Changing a minibinder against a deazaflavin-dependent oxidoreductase

The target, a nitroreductase family deazaflavin-dependent oxidoreductase from an Actinomycetes bacterium: MTADGTRRYIRPGSLVTRVGNPLMKMLGFAPTLAVRGRKSGAWRTTPVMPLKMGKVTYLVSPRGETDWVRNLRAAGEGELRRFTRPRAFRAAEVPPADRTRFVDAYKRRWARAGPIKQQFDKLPDPTDHPVFQLTFR

The starting binder, 89 residues long: MSAEERGRRRLLKLARAMARLFRGAENPRLRRVAREAERQERRLRRGDSSLDDIRDDLGPLFYHFFFNEDFDDEERDRYIREFLRIVRQ

Structure prediction before any mutation:
Amino acid sequence: MTADGTRRYIRPGSLVTRVGNPLMKMLGFAPTLAVRGRKSGAWRTTPVMPLKMGKVTYLVSPRGETDWVRNLRAAGEGELRRFTRPRAFRAAEVPPADRTRFVDAYKRRWARAGPIKQQFDKLPDPTDHPVFQLTFR
Amino acid sequence: MSAEERGRRRLLKLARAMARLFRGAENPRLRRVAREAERQERRLRRGDSSLDDIRDDLGPLFYHFFFNEDFDDEERDRYIREFLRIVRQ
Repeated sequence: MTADGTRRYIRPGSLVTRVGNPLMKMLGFAPTLAVRGRKSGAWRTTPVMPLKMGKVTYLVSPRGETDWVRNLRAAGEGELRRFTRPRAFRAAEVPPADRTRFVDAYKRRWARAGPIKQQFDKLPDPTDHPVFQLTFR
Repeated sequence: MSAEERGRRRLLKLARAMARLFRGAENPRLRRVAREAERQERRLRRGDSSLDDIRDDLGPLFYHFFFNEDFDDEERDRYIREFLRIVRQ
């Protein structure tokens, strides 16, 4: 798969995909992002892998301009939920020109392998990946 | 016992299992995983870090364990089964 730029990834239906992803969520290693939908106003949730740089938490979108990105941009706030305990935050979007260092740090932390790496391989320009700085309340 | 104490014990058990799985591994990258897991064990015993900070550091370790592209599928399944066995002890 290296000849066409596509990276190897774990096949669907393997033990790791059926066990690994749910285990990551159950152990609280992948908190749930909750943000109000920009049209409906209802809570929308998605799992996220936070980036910690020093004591500051960032969110980076490996898939680029997703619904959660657009919702967070519109709302300017949300919650990170681990188990039943939410942590509310205000979000400040990092300007596109400054994204690269956060995207590089995120890739070192989460994207050296697996599905997250594959998402970055599909969108290789670091400035295509929205970044938000979180301030917890 | 408080919810925080239960969470701490759970994370300690997970970090210990990861460390035991790869302690003494021939691959130096896997030995490094064991050392990092041991570091998180020490943080948990000291109790001077929040559990969410520990989760943020353990998460990438476990993600790369589950999605390690250097293992074939059978090798990966064996490691996952052994990890789960250690956790249940």

The site combines a largely nonpolar stretch of the target, from L15 to F29, with basic residues such as K52, R82, R85 and R109, and a segment running from W110 to I116. The binder meets it mainly through helix 3, with helices 1 and 4 alongside. All structures and effects here come from prediction and may not reflect real binding. Each round changes the template, the best design so far, which at first is the starting binder.

1. Think of D53→F + D57→E + F67→K as a predicted downgrade to binding. In the template, D53 and D57 form salt bridges with the target's K52 and R109, and F67 lies against its I10, V16, G114 and P115. The variant has no reliable placement on the target. Removing an acid and putting a charge in a nonpolar patch could each hurt, but their effects cannot be separated.

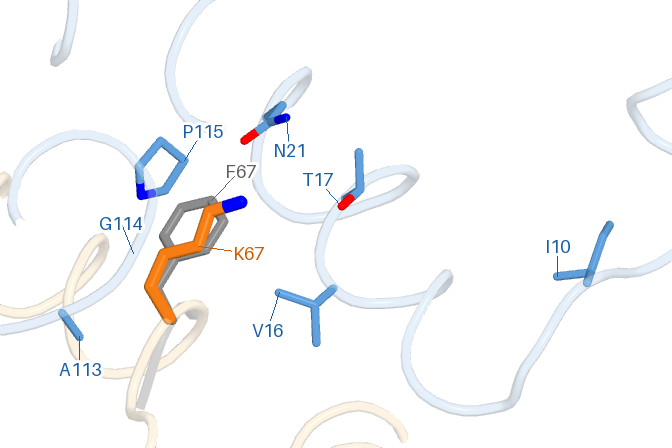
F67→K near target I10, V16 and P115, with the old side chain gray, the new one orange and target residues blue. These views use one predicted model apiece and draw its polar contacts as dashes; the text goes by what most predictions agree on, which may be fewer bonds.

2. In silico, the F67→Y variant's affinity is on par with the template's. Tyrosine keeps the ring against the target's V16, G114 and P115, loses I10, and adds a hydrogen bond to N21. The position appears to have room for a hydroxyl, though the extra bond brings no clear gain. The change is not kept.

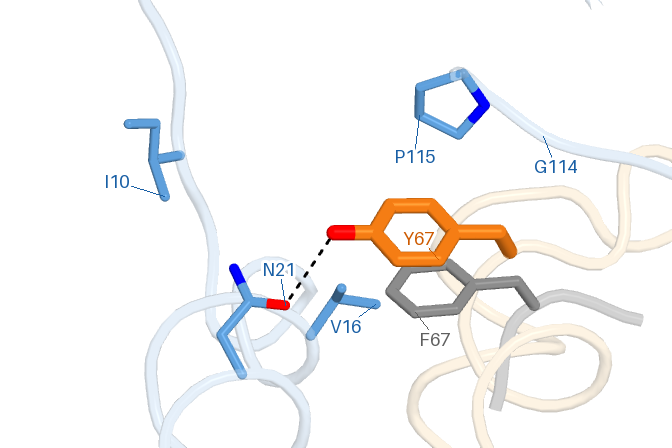
F67→Y with target V16, N21, G114 and P115.

3. Under R55→F, predicted binding is essentially unaffected. The arginine rests on the target's G28, F29, R82 and F83, close to the like charge of R85. Phenylalanine removes that repulsion and reaches target P31 and W110, but the binder's D52 and D56 lose salt bridges to R85 and K52. Gains and losses may cancel, and the template stands.

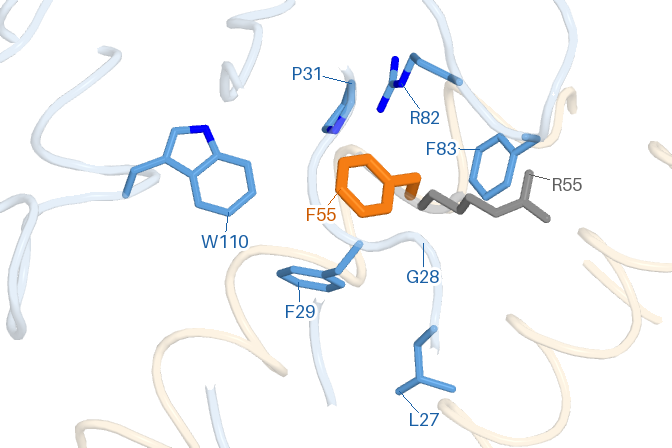
R55→F among target F29, P31, R82, F83 and W110.

4. With F66→Y in place, the binder is predicted to match the template. The phenylalanine in helix 3 touches the target's V16, G20 and L23, whereas tyrosine holds only L23. The binder's F62 picks up target M24 and its L14 picks up F29, perhaps offsetting the loss. F66 stays.

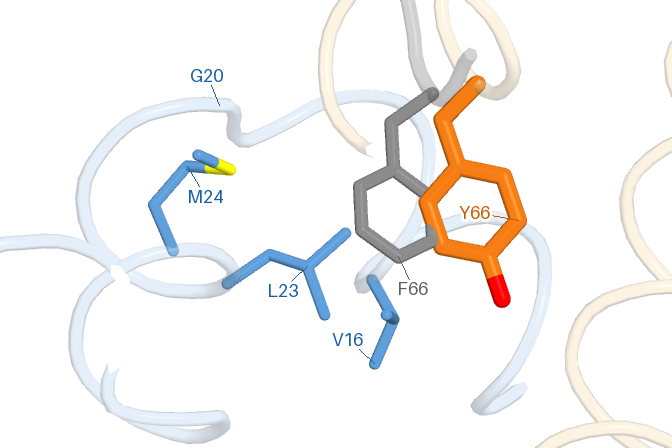
F66→Y beside target V16, G20, L23 and M24.

5. For D52→N + F62→M + R76→D, the prediction is a regression from the template. D52 pairs with the target's R82 and R85, F62 sits on its F29, and R76 leans on its V16. No dependable pose emerges. Asparagine cannot supply the charge for those salt bridges, which is one possible cause among the three changes.

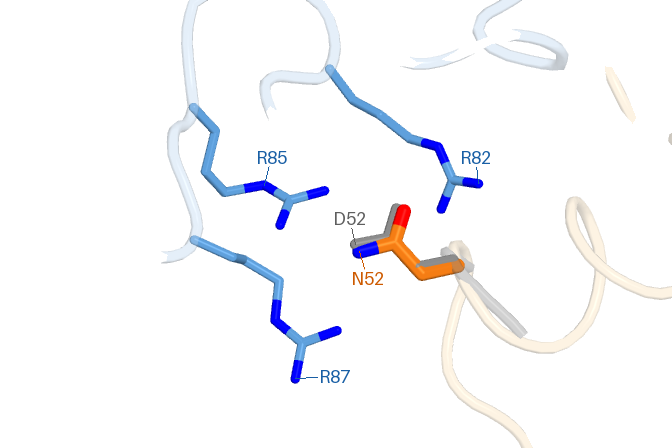
D52→N near target R82, R85 and R87, with the variant laid onto the template's pose.

6. Think of P60→W + Y63→Q + D77→A as an expected step down in binding. P60 nestles against the target's R109 and W110, and D77 touches its L15. Y63 contacts target W110 and I116 and hydrogen bonds to the backbone of A113 and I116. Losing that ring and hydroxyl could be costly, but the variant's position is too uncertain to tell.

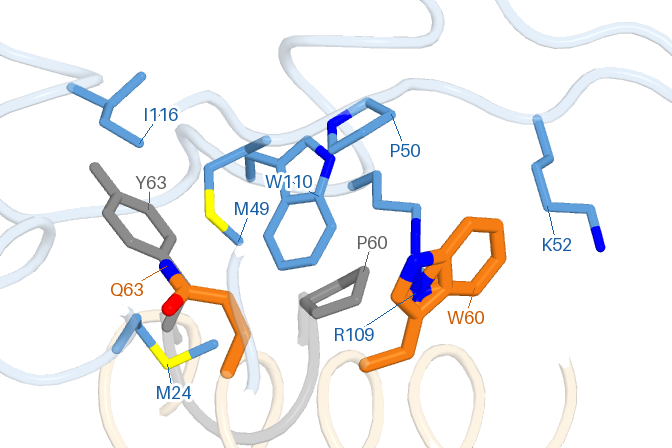
Y63→Q and P60→W near target R109, W110 and I116.

7. In silico, affinity declines with R55→E + D56→E + R76→A. The template's D56 bridges the target's K52 and R82 and forms a backbone hydrogen bond with R109. Glutamate keeps the charge but carries it farther out, while the other changes alter side chains resting on target F29 and V16. The model finds no convincing complex, so adding acidity near a basic patch is evidently not enough.

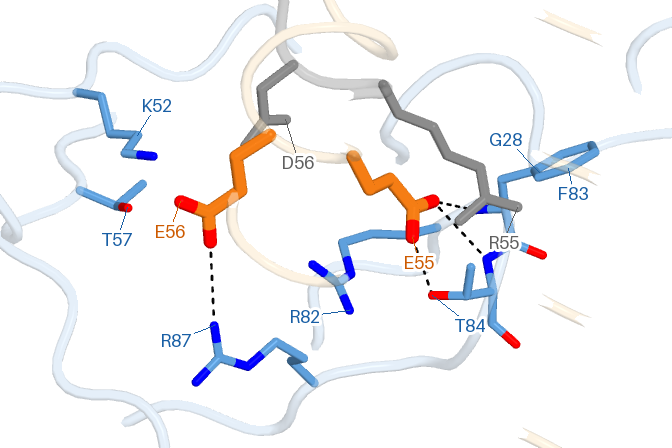
R55→E and D56→E near target K52, R82 and F83.

8. Under D52→K + D53→E + R55→D, predicted binding is worse. All three lie near the start of helix 3, where D52 and D53 pair with the target's R82, R85 and K52. Lysine at 52 would face positive charges, and aspartate at 55 offers little surface to target F29 and F83. Both explanations are tentative, since the variant cannot be placed reliably.

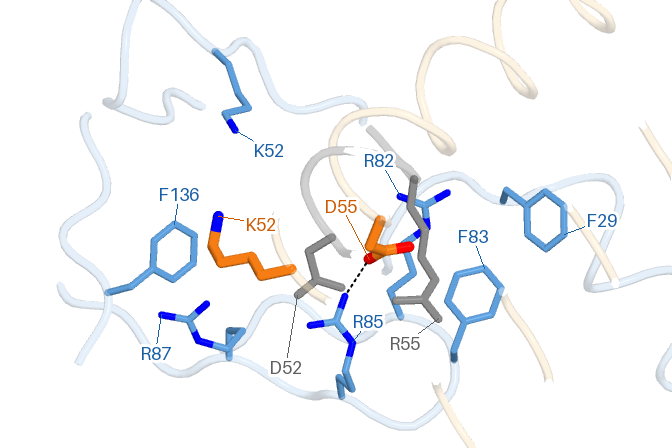
R55→D and D52→K near target F29, R82, F83 and R85.

9. With L11→I + P60→W + F62→Y in place, the binder is expected to underperform the template. L11, from helix 1, and F62 both press on the target's F29, while P60 meets its R109 and W110. Again the pose is unresolved. P60→W has now appeared in two weaker variants, but always with other changes, so its own effect is unknown.

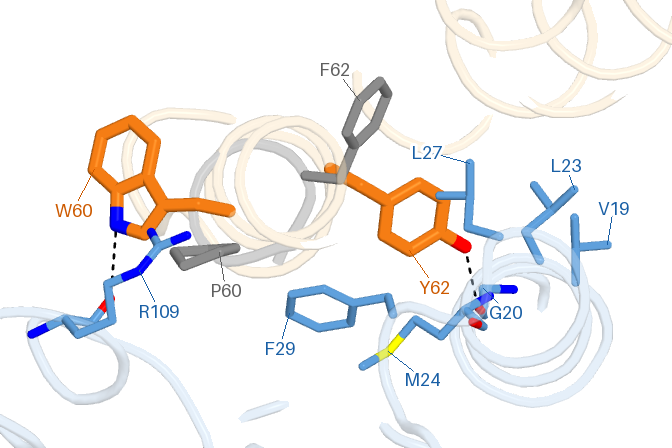
F62→Y and P60→W near target L23, M24, F29 and R109.

10. For D52→T + R76→W + I80→T, the model predicts weaker binding than the template's. Threonine removes the charge that D52 presents to the target's R82 and R85. The other changes put a bulky ring and a small polar group where helix 4 covers target V16. Either region could be responsible, and there is no trustworthy pose to decide between them.

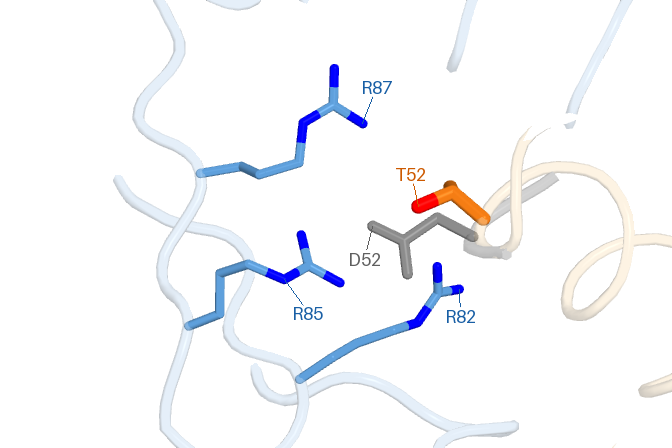
D52→T near target R82, R85 and R87, with the variant superimposed on the template's pose.

11. Think of D53→E + R55→L + P60→F as neutral for predicted binding. E53 only grazes the target's K52, its former salt-bridge partner. L55 retains target F29, R82 and F83, and F60 keeps R109 but loses W110. The binder shifts, and its helix 1 finds new contacts, including R10 with target L27 and F83. That adjustment may absorb the losses. Nothing is carried forward.

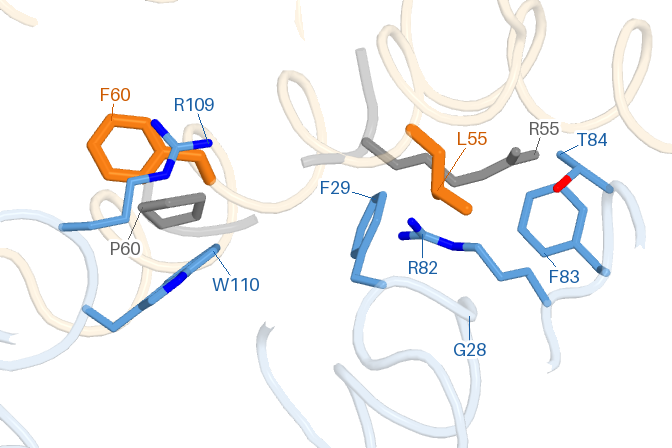
R55→L and P60→F with target F29, R82, F83, R109 and W110.

12. In silico, the F66→L variant's affinity improves greatly over the template's. Leucine gives up the target's V16 and L23, keeps G20 and gains M24. The binder's F62 now reaches target L23 and M24, and its L14 reaches F29. Glycine has no side chain, and a compact nonpolar residue opposite G20 probably fits this helix more closely than either ring does. This variant becomes the template.

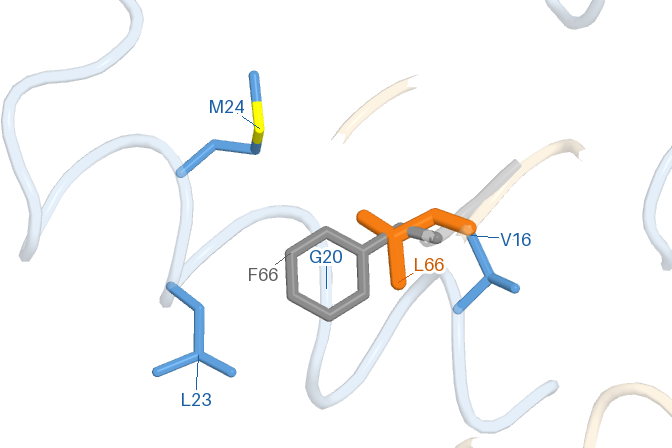
F66→L with target V16, G20, L23 and M24.

13. Under L66→N + E69→A + R76→Q, predicted binding is far worse. N66 stays on the target's G20 and hydrogen bonds to N21, but loses M24. A69 only brushes target R112 and A113, and Q76 leaves I10 and scarcely reaches V16. Asparagine is about leucine's size, so its polarity may be the problem, although the two shortened side chains could also contribute.

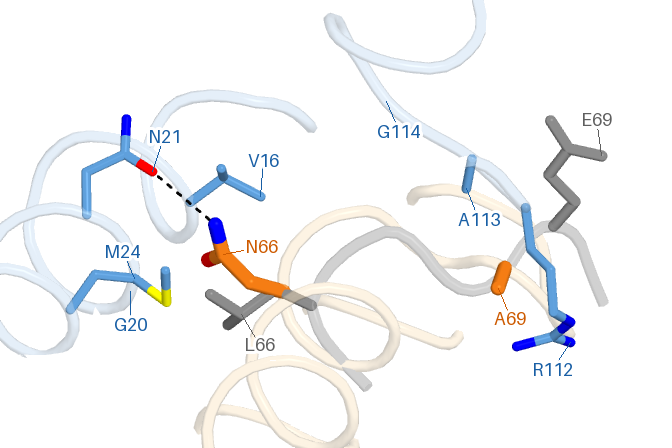
L66→N and E69→A near target G20, N21, M24 and A113.

14. With R55→K + D70→E + F83→W in place, the binder is predicted to fall far below the template. In this template, R55 hydrogen bonds to the backbone of the target's L27, and lysine may not reproduce that geometry. The binder's D70 has no lasting target contact, and its own F83 just skims target L23. With no credible pose for the variant, the cause remains open.

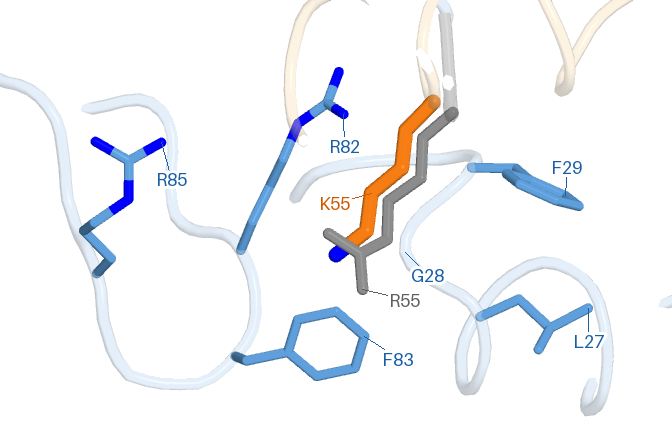
R55→K near target L27, G28, F29 and F83.

15. For P60→Q, the prediction is a large regression. Glutamine keeps proline's contacts with the target's R109 and W110 and adds a hydrogen bond to R109. Farther away, the binder's L11 leaves target F29, D52 stops packing against R82, and R55 loses its bond to L27. Proline may help set how helix 3 sits, though round 11 tolerated phenylalanine in a shifted pose of the earlier template.

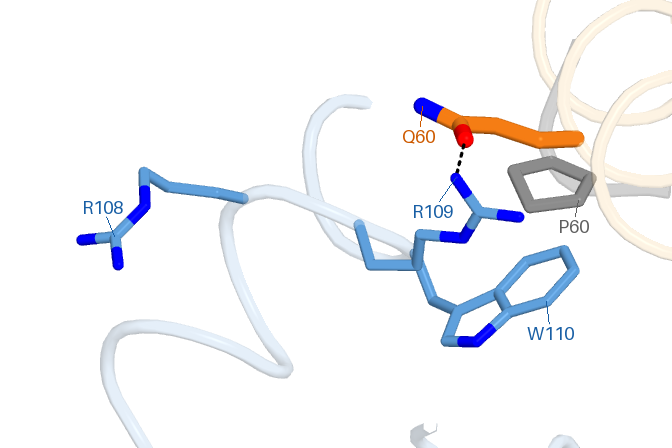
P60→Q with target R108, R109 and W110.

16. Think of L84→M as a neutral change for expected binding. Both side chains lie against the target's V19 from helix 4, and the binder's E74 gains a contact with target P12. This spot seems to accept either nonpolar shape. L84 is retained.

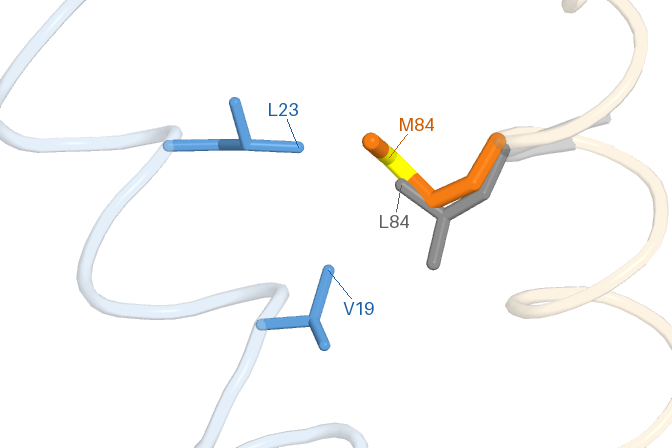
L84→M beside target V19 and L23.

17. In silico, affinity improves over the template's with A3→E + H64→N + F67→Y. E3, at a position previously without steady contact, lightly touches the target's F83. N64 leaves target W110, stays against R112, and moves its backbone hydrogen bond from R112 to R109. Y67 trades target I10 for A113 and bonds to N21. F67→Y was neutral alone in round 2, so the gain may come from the other changes, their combination or the newer template. All three are carried forward.

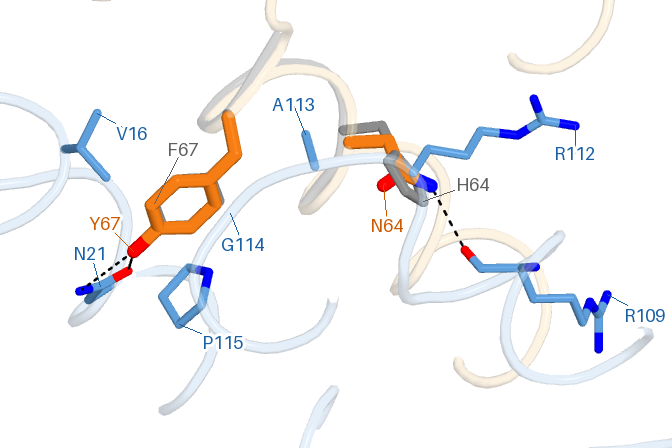
F67→Y and H64→N with target V16, N21, R109, R112 and P115.

18. Under R55→F, predicted binding is now far worse. Phenylalanine still meets the target's F29, R82 and F83, but loses G28 and the hydrogen bond to L27's backbone. The binder's D52 and D57 also lose salt bridges to target R85 and R109. The same change was neutral in round 3, when R55 lacked that hydrogen bond, which suggests that its role depends on the template. R55 stays.

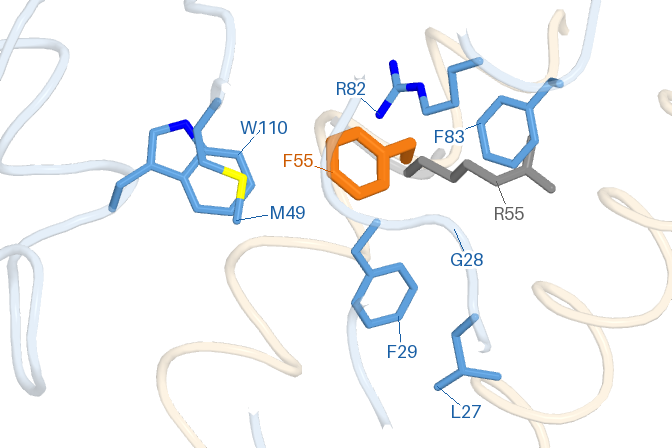
R55→F near target L27, G28, F29, R82 and F83.

The best design comes from round 17 and carries A3→E + H64→N + F66→L + F67→Y. It is predicted to bind far better than the starting binder, with a confidently modelled interface: MSEEERGRRRLLKLARAMARLFRGAENPRLRRVAREAERQERRLRRGDSSLDDIRDDLGPLFYNFLYNEDFDDEERDRYIREFLRIVRQ

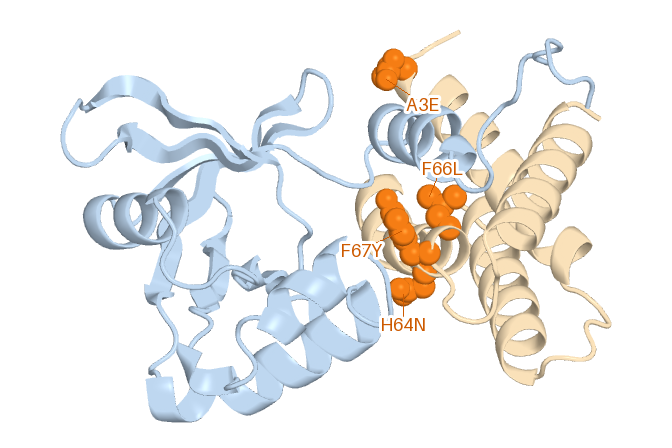
The final complex, with the target pale blue, the binder pale orange and the side chains that differ from the start as orange spheres.

The predictions favor a close nonpolar fit along helix 3. The clearest preference is leucine at binder position 66, against the target's G20 and M24, rather than an aromatic ring. Around it, the binder's L11, L14, L58 and F62 cover target F29, its Y63 meets W110 and I116, and its I80 and L84 cover V19. Binder position 67 accepts phenylalanine or tyrosine and position 84 leucine or methionine, while N64 is supported only as part of a combination.

Toward the basic patch, the favored design keeps aspartates at 52, 53, 56 and 57, paired with the target's K52, R82, R85 and R109, although none was tested alone. It also keeps R55, bonded to the backbone of target L27, and P60, against R109 and W110. The predictions argue against glutamine at 60, against phenylalanine at 55 in the final design and, less firmly, against removing the charge at 52 or making 66 polar. An added hydrogen bond does not by itself promise better predicted binding, especially when packing is lost elsewhere.